# Tuning a minibinder for an Enterococcus AraC effector-binding domain

The target, an AraC effector-binding domain-containing protein from Enterococcus (possibly just one domain): MDFHIQKKPKFNLVGYQKTLDIIDHFEDYQGISAFWADLTEAKINQLLSETKEKAGGFYGVSDSNRQVAETFNYMISVSAQGEKEIAEELTSIQVVKTSWAVFTCQGAIANAVSTFDANKPNHLMQLKNQLTAPWIAESLEENQQLPRIEYYPIGDMMSDEYRCELWIPLKK

The starting binder, 63 residues long: MRFDFLEILRNPDAYRRLSPDEKARFDLYHLALFRRAAFEFSRSGDTSRESFLAALRSAFSDR

Predicted structure:
């Protein structure tokens, strides 16, 4: 799998968070899908009102839940200004400056055939399940104190040229 | 802002004509419905692109 290293400055995300289960060592993909599917028009409008830049896209954040074994915290989120008051039903996180391994997934996001064909993986969830945590490659090691991030840029998600990303935070 | 979500799904030129605000709203709706459609499609046994688009339309109609 091809990736590149990118240093990213500190950034802030705001969104809806839900604690989901770890099932057989994997994130509950059906739980993540149900959580996205539960976005109502009101919740969508609220997320869009919170972002500092609507052209910045959307983020799926998977963070370890250190309080409850066999669970994780998943957040559907947008880029935020930070240090401003947010609605009570929203969660805000700050991601510290660090280096990331960035994996690109190219193809129409709606191409479910590749998601369910083990020989043709091109969906971020499938890529995520192939990258065993902690991810280790040569001198690179995942920093499990930081979340993994799915990045969905603004763009034509029906196009075969669409690209989304999985960001894996690295130790120094 | 109102737009025919299913018409835009079928017509990439319609997507390109959306304003930045409309694109953001459409893309977030698309991600929400994509996840639901992917789950329903995984249970169908039909692997065609047309079947997936039909599942996506069905998931959108149920909302």
């Amino acid at each position: 799998m091809d990736f590149h290293i990118q240093k990213k400055p500190k950034f802030n995300l705001v969104g809806y968070q839900k604690t989901l289960d770890i099932i057989d060592h994997f994130e509950d993909y059906q739980g993540i899908s149900a959580f996205w599917a539960d976005l109502t028009e009101a919740k969508i409008n609220q997320l869009l009102s919170e972002t500092k830049e609507k052209a910045g896209g959307f983020y799926g954040v998977s963070d370890s839940n250190r309080q409850v074994a066999e669970t994780f915290n998943y957040m559907i989120s947008v880029s935020a200004q930070g240090e401003k008051e947010i609605a009570e039903e929203l969660t805000s996180i700050q991601v510290v400056k660090t280096s990331w391994a960035v994996f690109t997934c190219q193809g129409a996001i709606a191409n479910a055939v590749s998601t369910f064909d083990a020989n043709k993986p091109n969906h971020l969830m499938q890529l995520k399940n192939q990258l065993t945590a902690p991810w280790i490659a040569e001198s690179l090691e995942e920093n499990q104190q930081l979340p993994r991030i799915e990045y969905y840029p603004i763009g034509d998600m029906m196009s075969d040229e669409y690209r989304c990303e999985l960001w894996i935070p690295l130790k120094k | 802002m109102r737009f025919d979500f299913l018409e835009i799904l079928r017509n990439p030129d319609a997507y390109r004509r959306l304003s930045p605000d409309e694109k953001a709203r459409f893309d977030l709706y698309h991600l929400a419905l994509f996840r639901r459609a992917a789950f329903e499609f995984s249970r169908s046994g039909d692997t065609s692109r047309e079947s997936f688009l039909a599942a996506l339309r069905s998931a959108f109609s149920d909302r």

The site combines target helices bearing W36, E41, I44, N45 and L48, strands bearing F58 and Y152, and loops that include K54, F116 and I154 through M158. The binder meets it mainly with helix 3.

All structures and outcomes here come from computation, with no affinities measured. Each candidate makes swaps in the best design so far and is compared with it.

## L31N/R49F

Q: Is L31N/R49F worth making in the binder?

A: Probably not, as binding is predicted to fall sharply. L31, on helix 3, sits against target W36, F58, Y152 and M157, while R49, on helix 4, only grazes target N111. The candidate has no reliable pose. Putting a polar amide among those greasy side chains is the likelier problem, though the swaps are not tested apart.

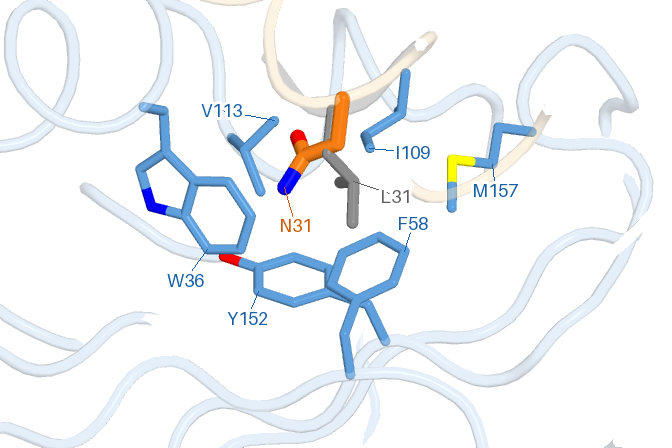
L31N near target W36, F58, Y152 and M157, with the old side chain gray, the new one orange and target residues blue. In every panel, a dashed line is a polar contact in that particular model; the text follows the consensus of the predictions, so the two can differ.

## F39V/R49E

Q: Does F39V/R49E improve, impair or maintain binding?

A: It likely improves it. F39, on helix 3, and R49 merely brush target Q30 and N111, and neither replacement makes a lasting contact. Elsewhere, binder H30 gains target M158 and binder F34 gains target V113. Helix 3 may settle differently, but the swapped residues' contacts do not explain the gain. Both swaps carry forward.

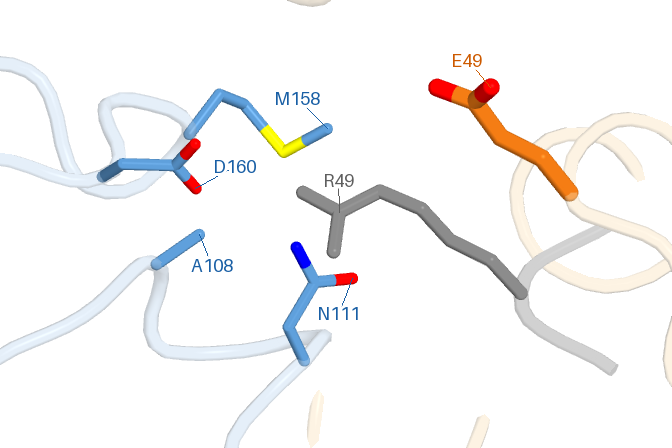
R49E with target A108, N111, M158 and D160.

## Y15F/R36Q

Q: If the best design so far acquires Y15F/R36Q, which way does binding move?

A: Probably nowhere. On helix 2, F15 still rests on target G155 and D156 but lacks the hydroxyl to hydrogen-bond with the G155 backbone. On helix 3, Q36 gives up arginine's bond to the target A37 backbone. Binder D21 also loses its salt bridge to target K54. These polar links look dispensable, perhaps because water can replace them. Neither swap is kept.

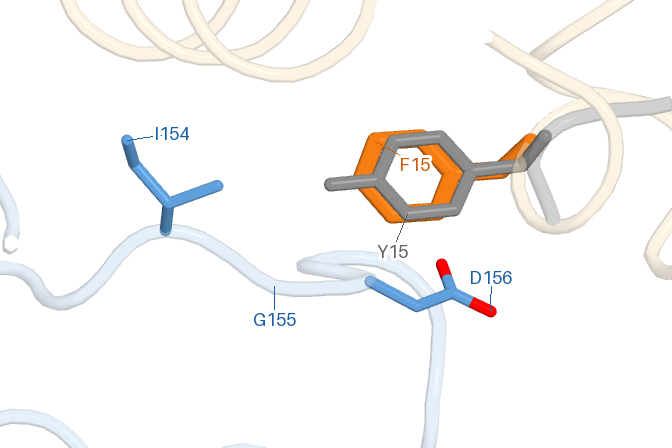
Y15F with target I154, G155 and D156.

## L28P/F52L

Q: Should L28P/F52L bind worse than the best design so far?

A: Yes, far worse in the prediction. L28, on helix 3, nestles among target I44, L47, L48 and F58, and F52, on helix 4, leans on target F116. No dependable pose remains. Proline could both distort the helix and underfill that hydrophobic patch, although losing the F52 ring may contribute.

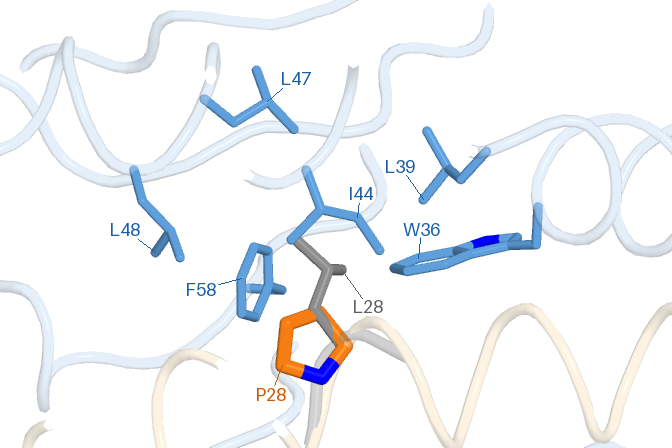
L28P with target W36, L39, I44, L47, L48 and F58.

## Y15H/R25L

Q: Would Y15H/R25L pay off?

A: Probably not, with a large loss of binding predicted. R25, on helix 3, forms a salt bridge with target E41, hydrogen-bonds to N45 and lies against L48. Leucine can make neither polar link, and histidine puts a smaller, more polar ring at 15. With no trustworthy pose, either swap could be responsible.

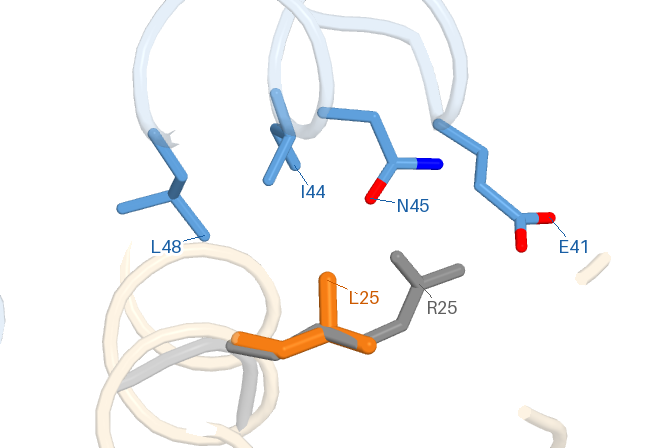
R25L with target E41, I44, N45 and L48.

## Y29W/R36N

Q: Is binding better, worse or unchanged with Y29W/R36N?

A: Likely unchanged. On helix 3, W29 covers target E41 and I44 just as tyrosine does, so the larger ring finds no new partner. N36 still touches target A37 without the backbone hydrogen bond, again suggesting that this bond matters little. The best design so far stays.

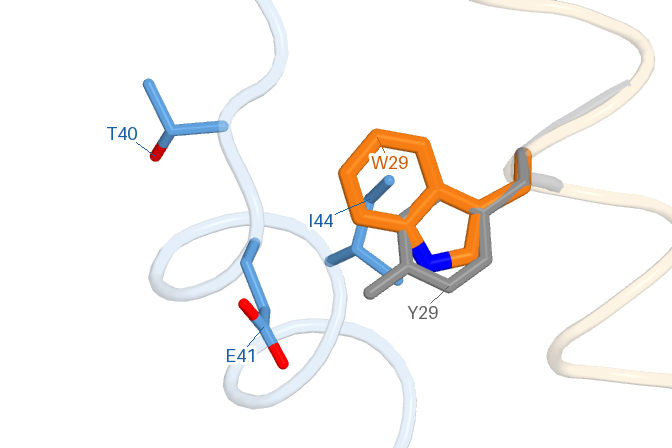
Y29W with target T40, E41 and I44.

## L9F/V39F

Q: Where does L9F/V39F take binding?

A: Most likely it stays flat. On helix 1, F9 takes over leucine's contact with target M158. The restored F39 finds no stable partner, while binder R63 gains a hydrogen bond to the target L39 backbone. This hints that the earlier gain does not depend on V39, though L9F clouds the comparison. Neither swap is kept.

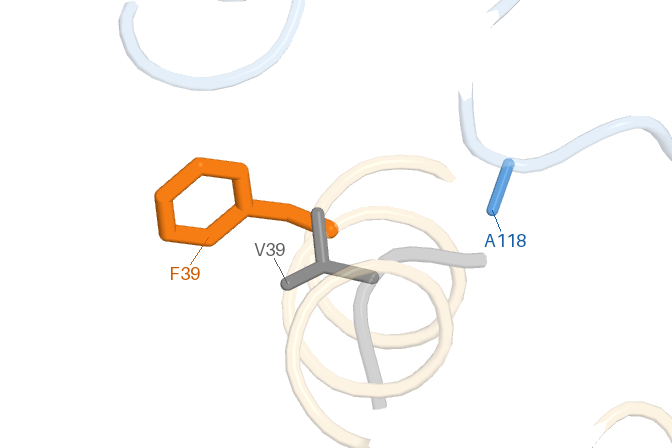
V39F with target A118.

## L28I/R35E

Q: Should we expect weaker binding from L28I/R35E?

A: No, about the same is predicted. I28 keeps target I44 and F58, trading L47 and L48 for L39, so the patch seems to accept another aliphatic shape. Further along helix 3, E35 still lies against target S33 and W36, and replaces arginine's hydrogen bond to Y152 with bonds to S33 and N122. A positive charge appears unnecessary there. The pair is set aside.

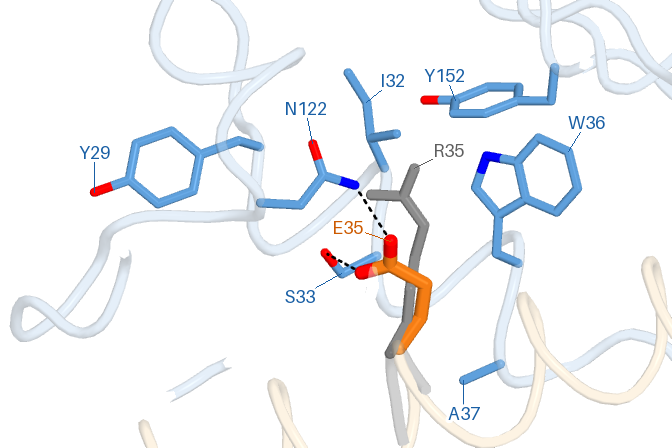
R35E with target S33, W36, N122 and Y152.

## R36Y/L53A

Q: Is R36Y/L53A a useful change?

A: Probably not, since predicted binding drops. Y36 touches target A37 without the backbone bond, but the candidates with Q36 and N36 lose that bond at no apparent cost. Position 53, on helix 4, has no lasting target contact either way. Binder L28 loses target L47 and binder F34 loses target V113. The bulky ring or altered packing within the binder might shift the fit, but the cause is unclear.

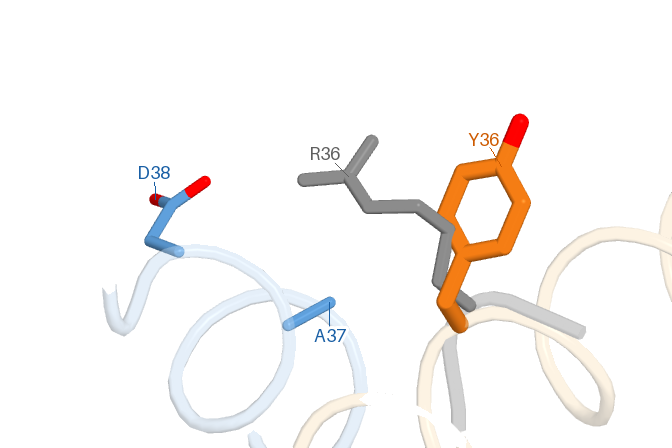
R36Y with target A37 and D38.

## L9F/R25K

Q: Does L9F/R25K strengthen, weaken or preserve binding?

A: It likely preserves it. Lysine, also long and positive, reproduces arginine's contacts with target E41, N45 and L48, and F9 again meets target M158. Binder D21 and F34 lose their packing on target K54 and V113, respectively, without evident penalty. Neither swap carries forward.

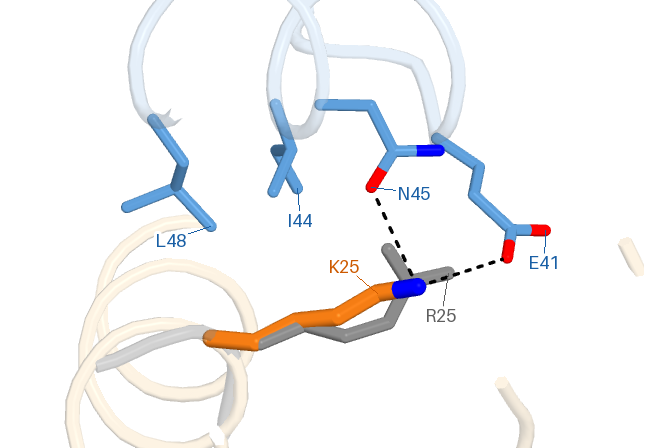
R25K with target E41, I44, N45 and L48.

## D27N

Q: Suppose the binder gains D27N. Does binding rise or fall?

A: Probably neither. On helix 3, N27 fits against target I154 and M157 and hydrogen-bonds to the G155 backbone, as aspartate does. A few contacts fade elsewhere. Size and hydrogen bonding seem to matter more here than charge, and D27 stays.

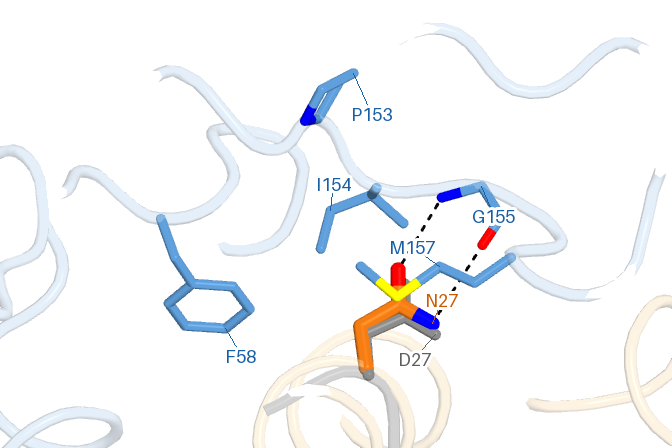
D27N with target I154, G155 and M157.

## R25N

Q: Is R25N likely to bind less well than the best design so far?

A: Yes, it is predicted to be weaker. N25 still touches target L48 but loses both the E41 salt bridge and the N45 hydrogen bond, and binder F34 slips off target V113. This lone swap pins the loss on position 25. Given the lysine result, short, neutral asparagine probably lacks the reach or charge that suits this spot.

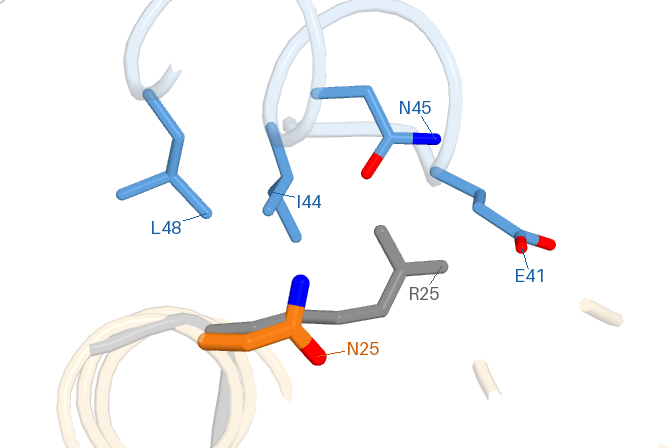
R25N with target E41, I44, N45 and L48.

## L9V/F41R

Q: Is there anything to gain from L9V/F41R?

A: Not for binding, where no change is expected. The smaller V9 still reaches target M158. On helix 3, R41 replaces phenylalanine against target F116, plausibly because arginine's long, flat-tipped side chain can also lie along a ring. Binder R35 adds contacts with target S33 and A37, but the pair is not kept.

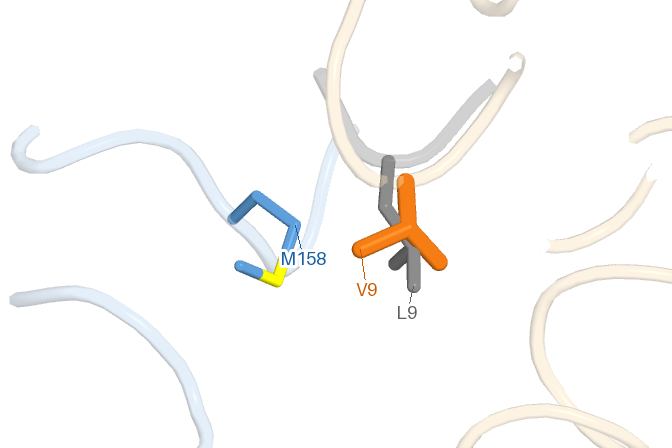
L9V with target M158.

## Y15Q/R25E

Q: Does Y15Q/R25E help, hurt or leave binding alone?

A: It likely hurts a great deal, and no convincing pose emerges. E25 would bring a negative charge toward target E41, inviting repulsion, while Q15 removes the ring that covers target G155 and D156. The swaps' separate effects are unknown.

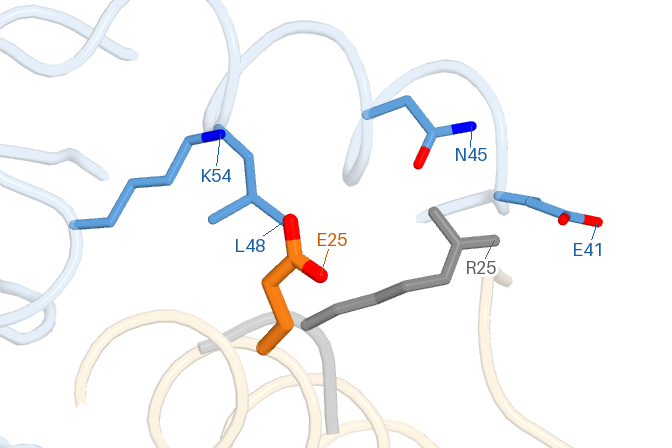
R25E laid onto the earlier design's pose, with target E41, N45, L48 and K54.

## P12I/A24G

Q: With P12I/A24G added, which direction does binding go?

A: Most likely steeply downward, with no credible pose. P12, on helix 2, just skims target D156, and A24, on helix 3, touches target K54. Such light contacts hardly explain the loss. Glycine may loosen helix 3, or removing proline may reshape helix 2.

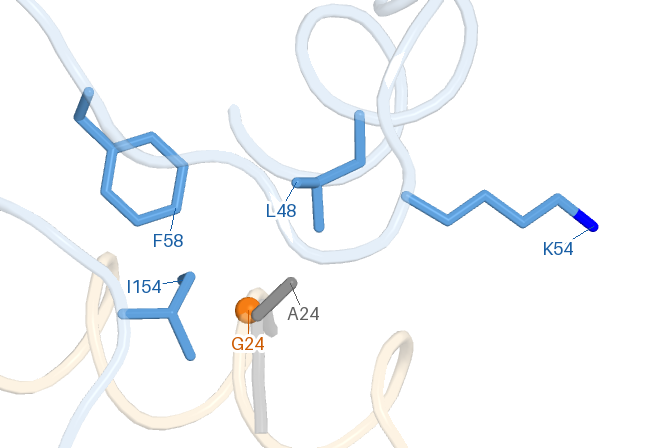
A24G with target L48, K54, F58 and I154.

## Y29T/L53R

Q: Should Y29T/L53R weaken binding?

A: No, it is predicted to bind better. T29 only grazes target I44, where tyrosine covers both E41 and I44, and R53 has no persistent target contact. Binder R25 even loses its salt bridge to target E41, so that link is apparently not essential. The contacts do not explain the improvement, and neither swap can claim it alone. Both carry forward.

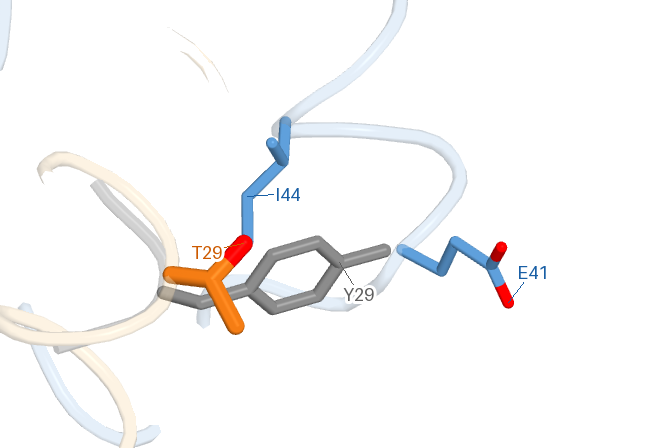
Y29T with target E41 and I44.

## R35F

Q: Is R35F worth a try?

A: Probably, yes, as a gain in binding is predicted. R35 contacts target S33, W36, A37 and V113 and hydrogen-bonds to Y152. F35 keeps S33 and W36, drops the rest and reaches P121 and M125. Binder L28 also gains target L39, and binder F52 gains target V113. Either charge is tolerated at 35, but a nonpolar ring seems a better match for tryptophan, proline and methionine. The swap is kept.

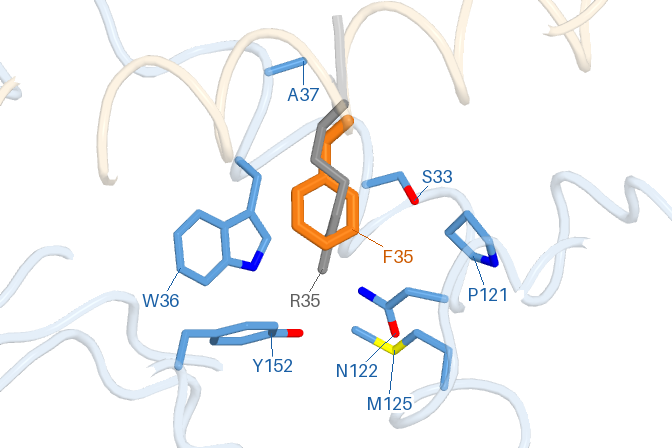
R35F with target S33, W36, P121, M125 and Y152.

## The resulting design

The overall best carries Y29T/R35F/F39V/R49E/L53R: MRFDFLEILRNPDAYRRLSPDEKARFDLTHLALFFRAAVEFSRSGDTSEESFRAALRSAFSDR

It is predicted to bind far better than the start, with a confidently modelled interface. Here binder V39 touches target S33 and A34, binder E49 meets target F116, and binder R2 forms a salt bridge with target E41.

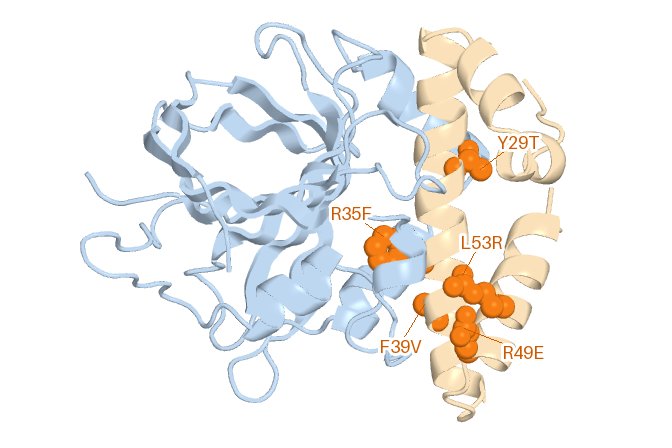
The final complex, with the target pale blue, the binder pale orange and side chains that differ from the start as orange spheres.

## What this target wants

The predictions favor a hydrophobic face on binder helix 3: leucine or isoleucine at 28 against target I44 and F58, leucine at 31 among target W36, F58, Y152 and M157, and phenylalanine at 35 against target W36, P121 and M125. Binder F34 and F52 extend that face toward target I109 and F116, though neither is tested alone.

Around it, they favor arginine or lysine at 25 near target N45, and aspartate or asparagine at 27 with tyrosine or phenylalanine at 15 along the target G155 loop. Positions 9 and 41 look flexible, and 29 needs no ring. F39V/R49E and Y29T/L53R are favored as pairs.

The clearest thing to avoid is asparagine at 25. Evidence from paired swaps also argues against leucine or glutamate there, a polar residue at 31, proline or glycine within helix 3, and the R36Y/L53A combination.